The binder covered a helical face of an NR LBD domain-containing protein from Strongyloidea, a surface where hydrophobic side chains lay among arginines, serines and acidic residues.

Target sequence: MHRHVVKVFRETQITLEEYCFVKTLILFSGVAPLTDAGTEVVLRARRKYAALLSEYIATTRPDLTTDEQLERFSLLFSTIPYMMVRILCTSRST

Starting nanobody: EVQLVESGGGLVQAGGFLRLSCELRGSTVDNYIIAWFRQAPGKEREFVAGMVWIDLYKEFVKGRFTISRDNAKSTVYLQMSSLKPEDTAIYFCARGELGGNPLRKEYYDYWGRGTQVTVSS

Structure prediction before any mutation:
Amino acid sequence: MHRHVVKVFRETQITLEEYCFVKTLILFSGVAPLTDAGTEVVLRARRKYAALLSEYIATTRPDLTTDEQLERFSLLFSTIPYMMVRILCTSRST
Amino acid sequence: EVQLVESGGGLVQAGGFLRLSCELRGSTVDNYIIAWFRQAPGKEREFVAGMVWIDLYKEFVKGRFTISRDNAKSTVYLQMSSLKPEDTAIYFCARGELGGNPLRKEYYDYWGRGTQVTVSS
Repeated sequence: MHRHVVKVFRETQITLEEYCFVKTLILFSGVAPLTDAGTEVVLRARRKYAALLSEYIATTRPDLTTDEQLERFSLLFSTIPYMMVRILCTSRST
Repeated sequence: EVQLVESGGGLVQAGGFLRLSCELRGSTVDNYIIAWFRQAPGKEREFVAGMVWIDLYKEFVKGRFTISRDNAKSTVYLQMSSLKPEDTAIYFCARGELGGNPLRKEYYDYWGRGTQVTVSS
């Protein structure tokens, strides 16, 4: 696991539900090449699940200010490329 | 080479509107993080709004500012309404790679020169 991912997950104390959202976003991050129709489906899915993660944080962490909730989303979101690279490398090997 | 060019700044009265544009020359908008930062005199450059698959806004602009894009023109916009004197700053457009905290200026590799926004009372 990339050092950035471990650091962020430790610092945020990521919940199981947040981890499931991150995993879902990873699935929609690494799909290429795409048709025009497939690209639109992926773009919609990215927006949908990113919005759901943001809403999940807002509803489960009302103790955080709006800007603190934004920080939490941004930290979790920042892990996606590092986890995506690992998934892509594994897929090519198998 | 990537170059970001901001435009649309100016002098406006409180309660007014402005639309900032950021043209990304030599770059697309997709697959990058794109954000607007601002810097008031004597202050640090601060995140205002960004595009990270969804639209992100700091609380101090939420409901007043809207970020948007035109992929065909490789352009990102910041529509500003209900402007206040405290919004007076130089507004910068920035592009970064996915893989860092999009709220932090350190994760952006390309910056425009900025456009001045001045809001009079």

Numbering ran sequentially along each chain, not by an antibody scheme. All structures and binding outcomes here were computed, and none was measured.

At the start, the binder's CDR2 lay against target residues including R46, A50, F73 and F77, while CDR3 met E71, S74 and P81. Each variant was built on and compared with the template, the best design up to that point.

Once E59S/L98P was made, the binder was predicted to grip the target more tightly. In CDR2, S59 kept the contact with target T66 and the backbone hydrogen bond to D67, added a second hydrogen bond to D67, and removed a negative charge beside that aspartate. In CDR3, P98 gave up the leucine's packing on target F77 and only grazed P81, while binder P102 gained F77. Neither substitution could be credited alone, and both entered the template.

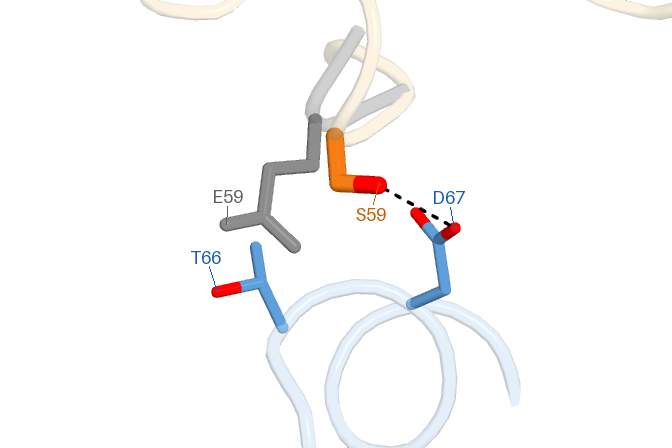
E59S beside target T66 and D67, with the old side chain gray, the new one orange and target residues blue. Only one of the repeated predictions is pictured each time, with dashes for its possible hydrogen bonds; the discussion ignores those that don't recur across predictions.

Introduced together, I54K/S59G/L103I severely compromised predicted affinity. No reliable pose emerged. Binder I54 had rested on target R47, A50, A51 and F73, a largely nonpolar site next to a positive charge, where lysine was plausibly unwelcome. G59 lacked the serine hydroxyl, and I103 reshaped a side chain that had fitted against target L70, E71 and S74.

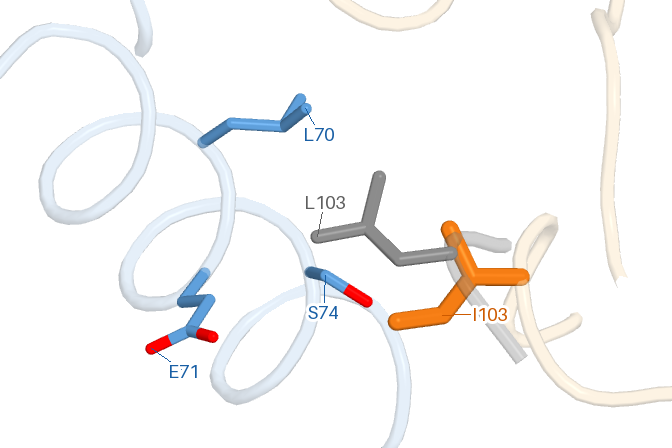
L103I with target L70, E71 and S74.

For S59L, the predicted verdict was a greatly impaired binder. The model could not place it with confidence. Leucine offered no side-chain hydrogen bond to target D67, and a branched, purely nonpolar group may have suited that acidic edge poorly.

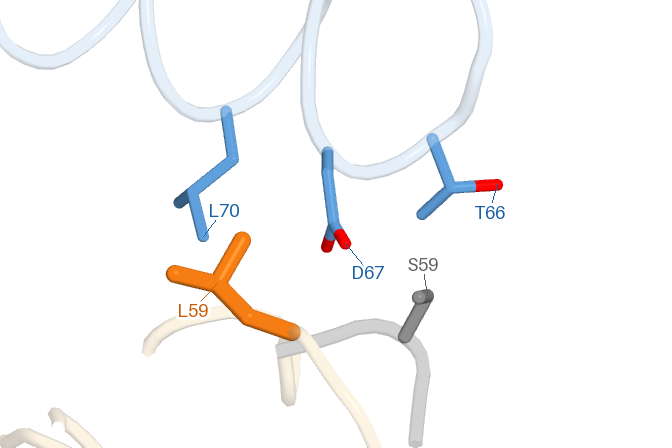
S59L laid onto the earlier design's pose, near target T66, D67 and L70.

The L56I/L103V variant was expected to bind far less avidly than the template. Its pose was uncertain. Both binder leucines had touched target L70, with L56 also reaching F73 and L103 reaching E71 and S74. The replacements stayed hydrophobic but branched closer to the backbone, suggesting that shape mattered here.

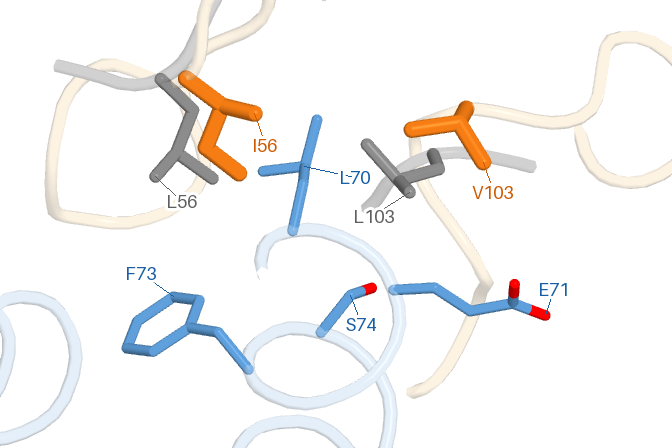
L56I and L103V with target L70, E71, F73 and S74.

With K58R/S59Y/G99F in place, the modelled grip tightened. In CDR3, G99 had only brushed target F77 and P81, whereas F99 packed against L25, S29, R46, F77, I80 and P81, apparently filling a mostly hydrophobic hollow. Binder W53 ceded L25 and I80 and gained packing on R47 and A50. R58 formed its salt bridge with target E71 instead of D67, and Y59 kept T66 and the backbone bond to D67. The phenylalanine was the likeliest contributor, though it was never isolated. All three were carried forward.

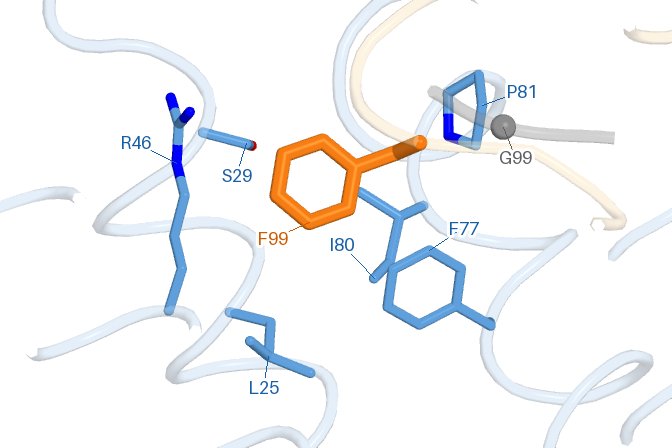
G99F among target L25, S29, R46, F77, I80 and P81.

L103M/Y107N gave a much lower predicted affinity. The more flexible M103 kept target L70 and S74 but lost E71, and N107 lost the tyrosine's faint contact with target H4 and Y82. The salt bridge from binder R58 to E71 and the packing of N101 on S78 also disappeared, so the disturbance extended beyond the substituted positions.

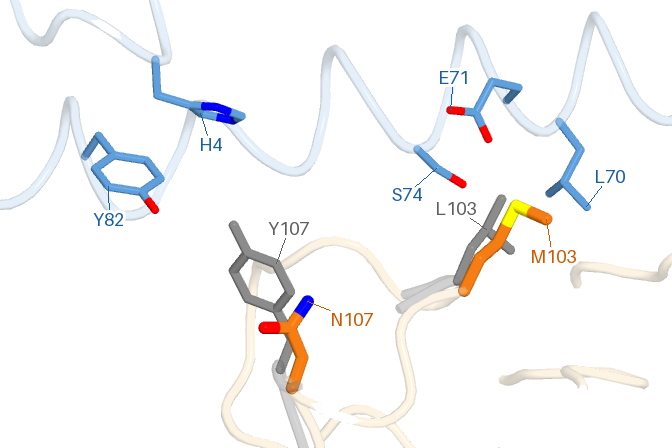
L103M and Y107N with target H4, L70, E71, S74 and Y82.

The verdict on Y57L/R58S/N101D was a heavy loss of predicted binding. No trustworthy complex was obtained. Binder Y57 had only skimmed target L70, but S58 removed the charge that had paired with E71. D101 added a negative charge where asparagine had lain on target S74 and S78, so the variant may have been less compatible with nearby E71 on both counts.

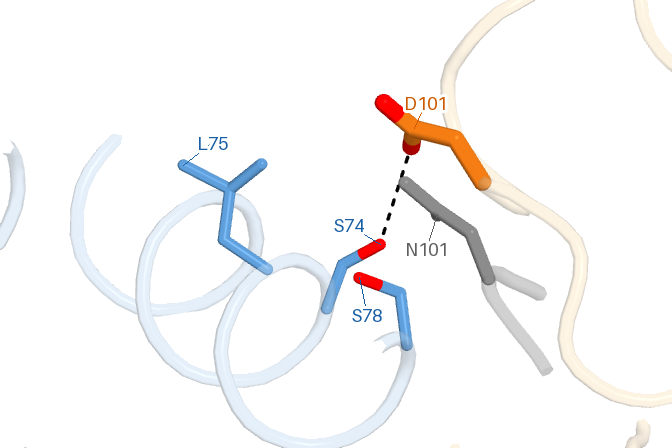
N101D with target S74, L75 and S78.

P98V/G100S was expected to bind much less avidly than the template. It had no dependable pose. Both original residues had touched the target only lightly, around F77, so lost contacts explained little. They flanked binder F99, and proline's rigidity or glycine's backbone freedom may have helped seat that ring.

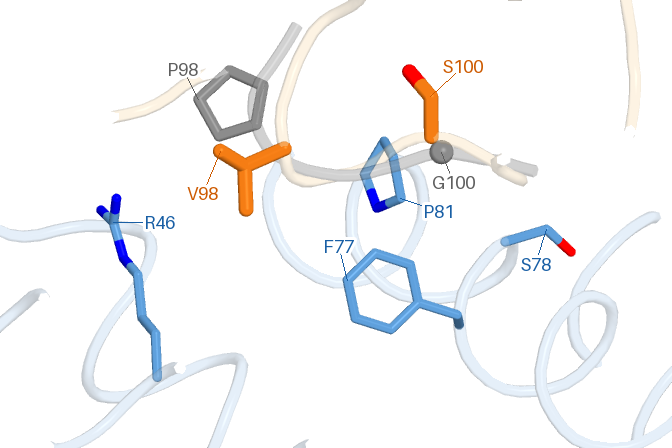
P98V and G100S laid onto the earlier design's pose, near target R46, F77, S78 and P81.

Once D55T was made, the predicted grip loosened. Neither residue at this CDR2 position touched the target steadily, yet binder W53 lost target A50 and F99 lost L25. The aspartate may have supported the loop's shape, an indirect role that the contacts could not confirm.

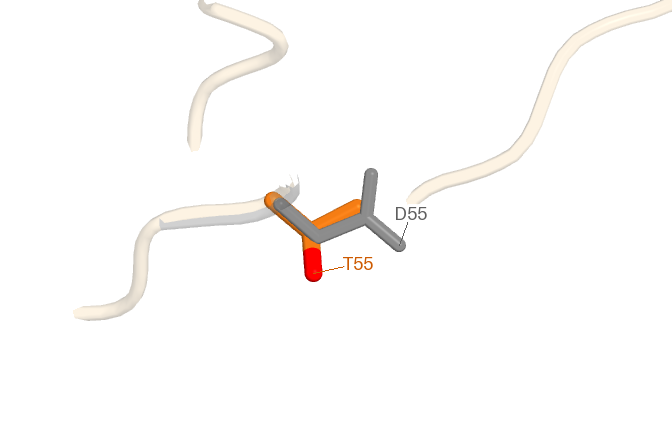
D55T, with no target residue close enough to be drawn.

Introduced alone, L103V reduced predicted affinity. The shorter valine still met target L70 and S74 but no longer reached E71. Binder F47 picked up L70, while W53 lost A50. Leucine's extra reach seemed useful, and the milder loss than with L56I/L103V hinted at a cost from L56I too, although the templates differed.

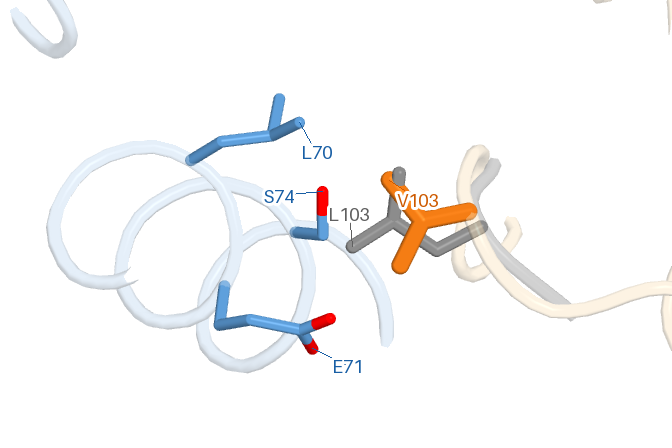
L103V with target L70, E71 and S74.

For N101Y, the predicted verdict was an improved binder. The tyrosine retained the asparagine's packing on target S74 and S78, added L75 and hydrogen-bonded to E71. A ring ending in a hydroxyl seemed well matched to a site with both a leucine and a carboxylate. Binder G100 also gained a backbone-to-backbone hydrogen bond with S78, and P102 packed on F77. Although the R58 salt bridge and W53's contact with A50 were lost, this variant became the template.

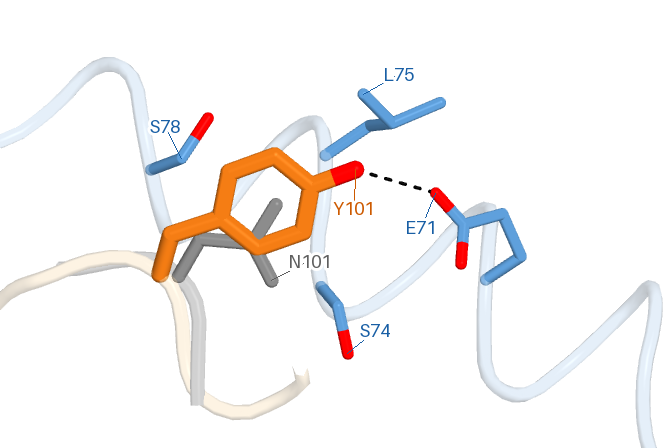
N101Y with target E71, S74, L75 and S78.

The L103Q variant was expected to bind far less avidly. The model found no convincing pose. Glutamine was long enough to span leucine's site, but its polar amide was probably a poor partner for target L70.

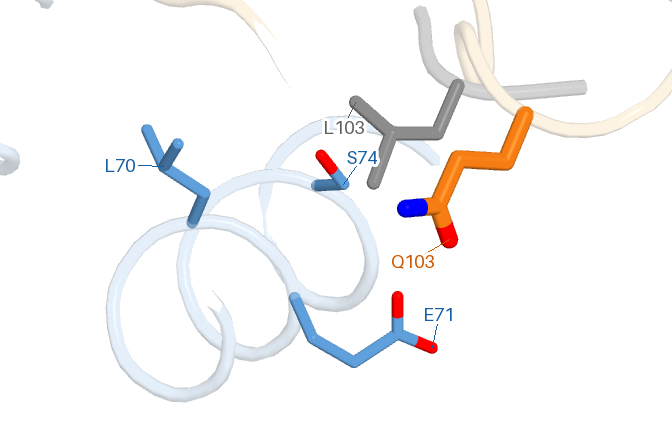
L103Q with target L70, E71 and S74.

With Y101N/L103Q, the modelled grip was again far looser than the template's. The binding mode was unresolved. Restoring asparagine removed the ring that had covered target L75 and did not rescue Q103. Since L103Q alone was already so costly, the reversion's share could not be judged.

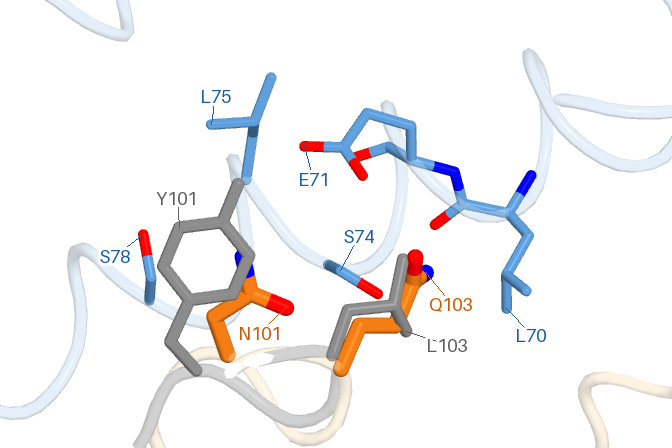
Y101N and L103Q laid onto the earlier design's pose, near target L70, E71, S74, L75 and S78.

Introducing W53F/I54L/Y59F sharply lowered predicted affinity. No pose was credible. Binder W53 had spread across target L43, R46, R47 and F77, and I54 had fitted against A50, A51 and F73. The variant shrank the first, rebranched the second and removed the hydroxyl at 59. Each substitution looked conservative, and their effects could not be separated.

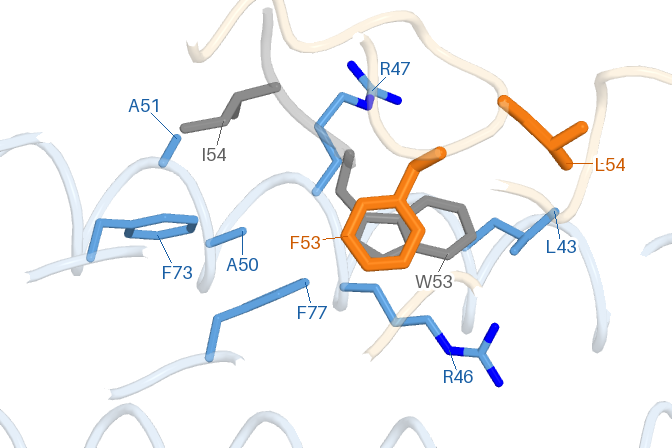
W53F and I54L with target L43, R46, R47, A50, A51, F73 and F77.

W53F/I54V came out as an impaired binder in the prediction. F53 kept target R46, R47 and F77 but lost L43, while V54 kept A50 and A51 but lost F73. Each smaller side chain dropped a hydrophobic partner, suggesting that this patch favored the full bulk of the original pair.

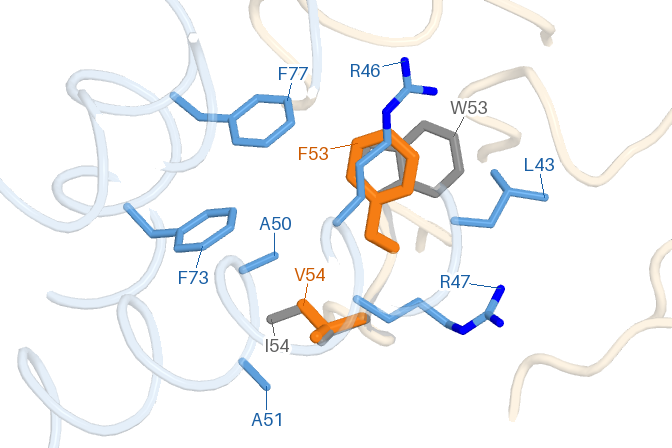
W53F and I54V with target L43, R46, R47, A50, A51, F73 and F77.

The D30P variant was expected to bind much less avidly than the template. In CDR1, D30 had touched target L43, whereas proline made no lasting contact. That small loss hardly explained the size of the effect, and proline may also have distorted the loop.

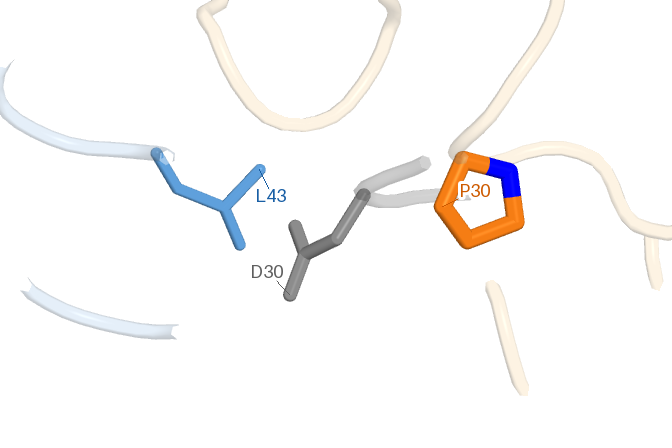
D30P near target L43.

Once G100Y was made, the predicted grip weakened drastically. The complex could not be modelled reliably. Binder G100 had approached closely enough to hydrogen-bond with the backbone of target S78, probably leaving no room for a ring. The earlier variant containing G100S was consistent with a need for glycine.

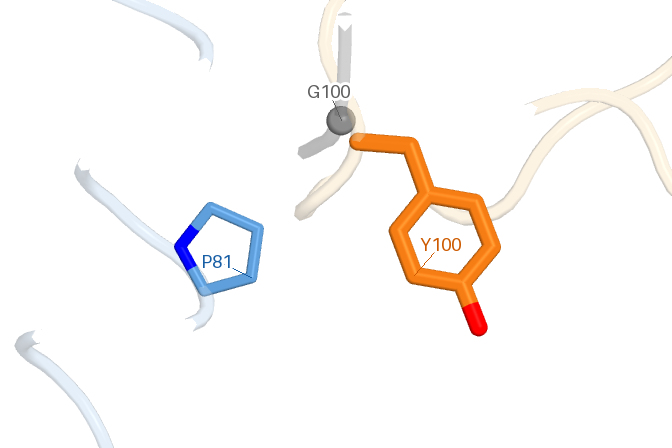
G100Y laid onto the earlier design's pose, near target P81.

Introduced together, R58K/F99Y/P102I gave a far poorer predicted affinity. The binder adopted a different pose, in which Y99 touched only target F77 and S78, having left the hollow that phenylalanine filled. I102 kept S74 but exchanged F77 for L70, and K58 lost the arginine's marginal contacts. A hydroxyl in a nonpolar hollow or the loss of proline's constraint could have driven the shift.

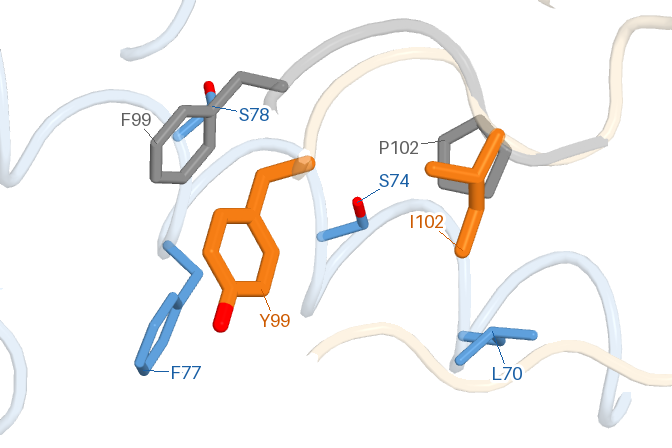
F99Y and P102I with target L70, S74, F77 and S78, the old binder laid onto the new pose.

The best design overall was the N101Y variant, which carried K58R/E59Y/L98P/G99F/N101Y relative to the start. It had a confidently modelled interface and was predicted to bind far better than the starting nanobody.

Final sequence: EVQLVESGGGLVQAGGFLRLSCELRGSTVDNYIIAWFRQAPGKEREFVAGMVWIDLYRYFVKGRFTISRDNAKSTVYLQMSSLKPEDTAIYFCARGEPFGYPLRKEYYDYWGRGTQVTVSS

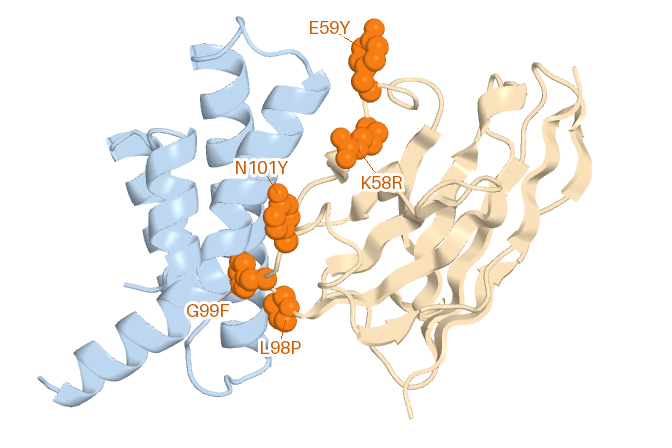
The whole final complex, with the target pale blue, the binder pale orange and side chains that differ from the start as orange spheres.

The predictions favored a binder that surrounded target F77 with closely fitted hydrophobic side chains. In CDR2, that meant V52, a large aromatic at 53 reaching target L43, and I54 and L56 against F73. In CDR3, it meant phenylalanine at 99 in the hollow lined by target L25, I80 and P81, with glycine at 100 and proline at 102. Tyrosine at 101 served both target L75 and E71, and leucine at 103 covered L70, E71 and S74. At the edges, the predictions favored keeping binder D30 and D55, and accepted serine or tyrosine at 59 beside target D67.

They argued against bulk at 100, leucine at 59, proline at 30, and a shorter or polar side chain at 103, where no variant with a replacement matched leucine. Smaller residues at 53 and 54, lysine at 54, an acid at 101 and tyrosine at 99 were also disfavored, but only in combination with other substitutions.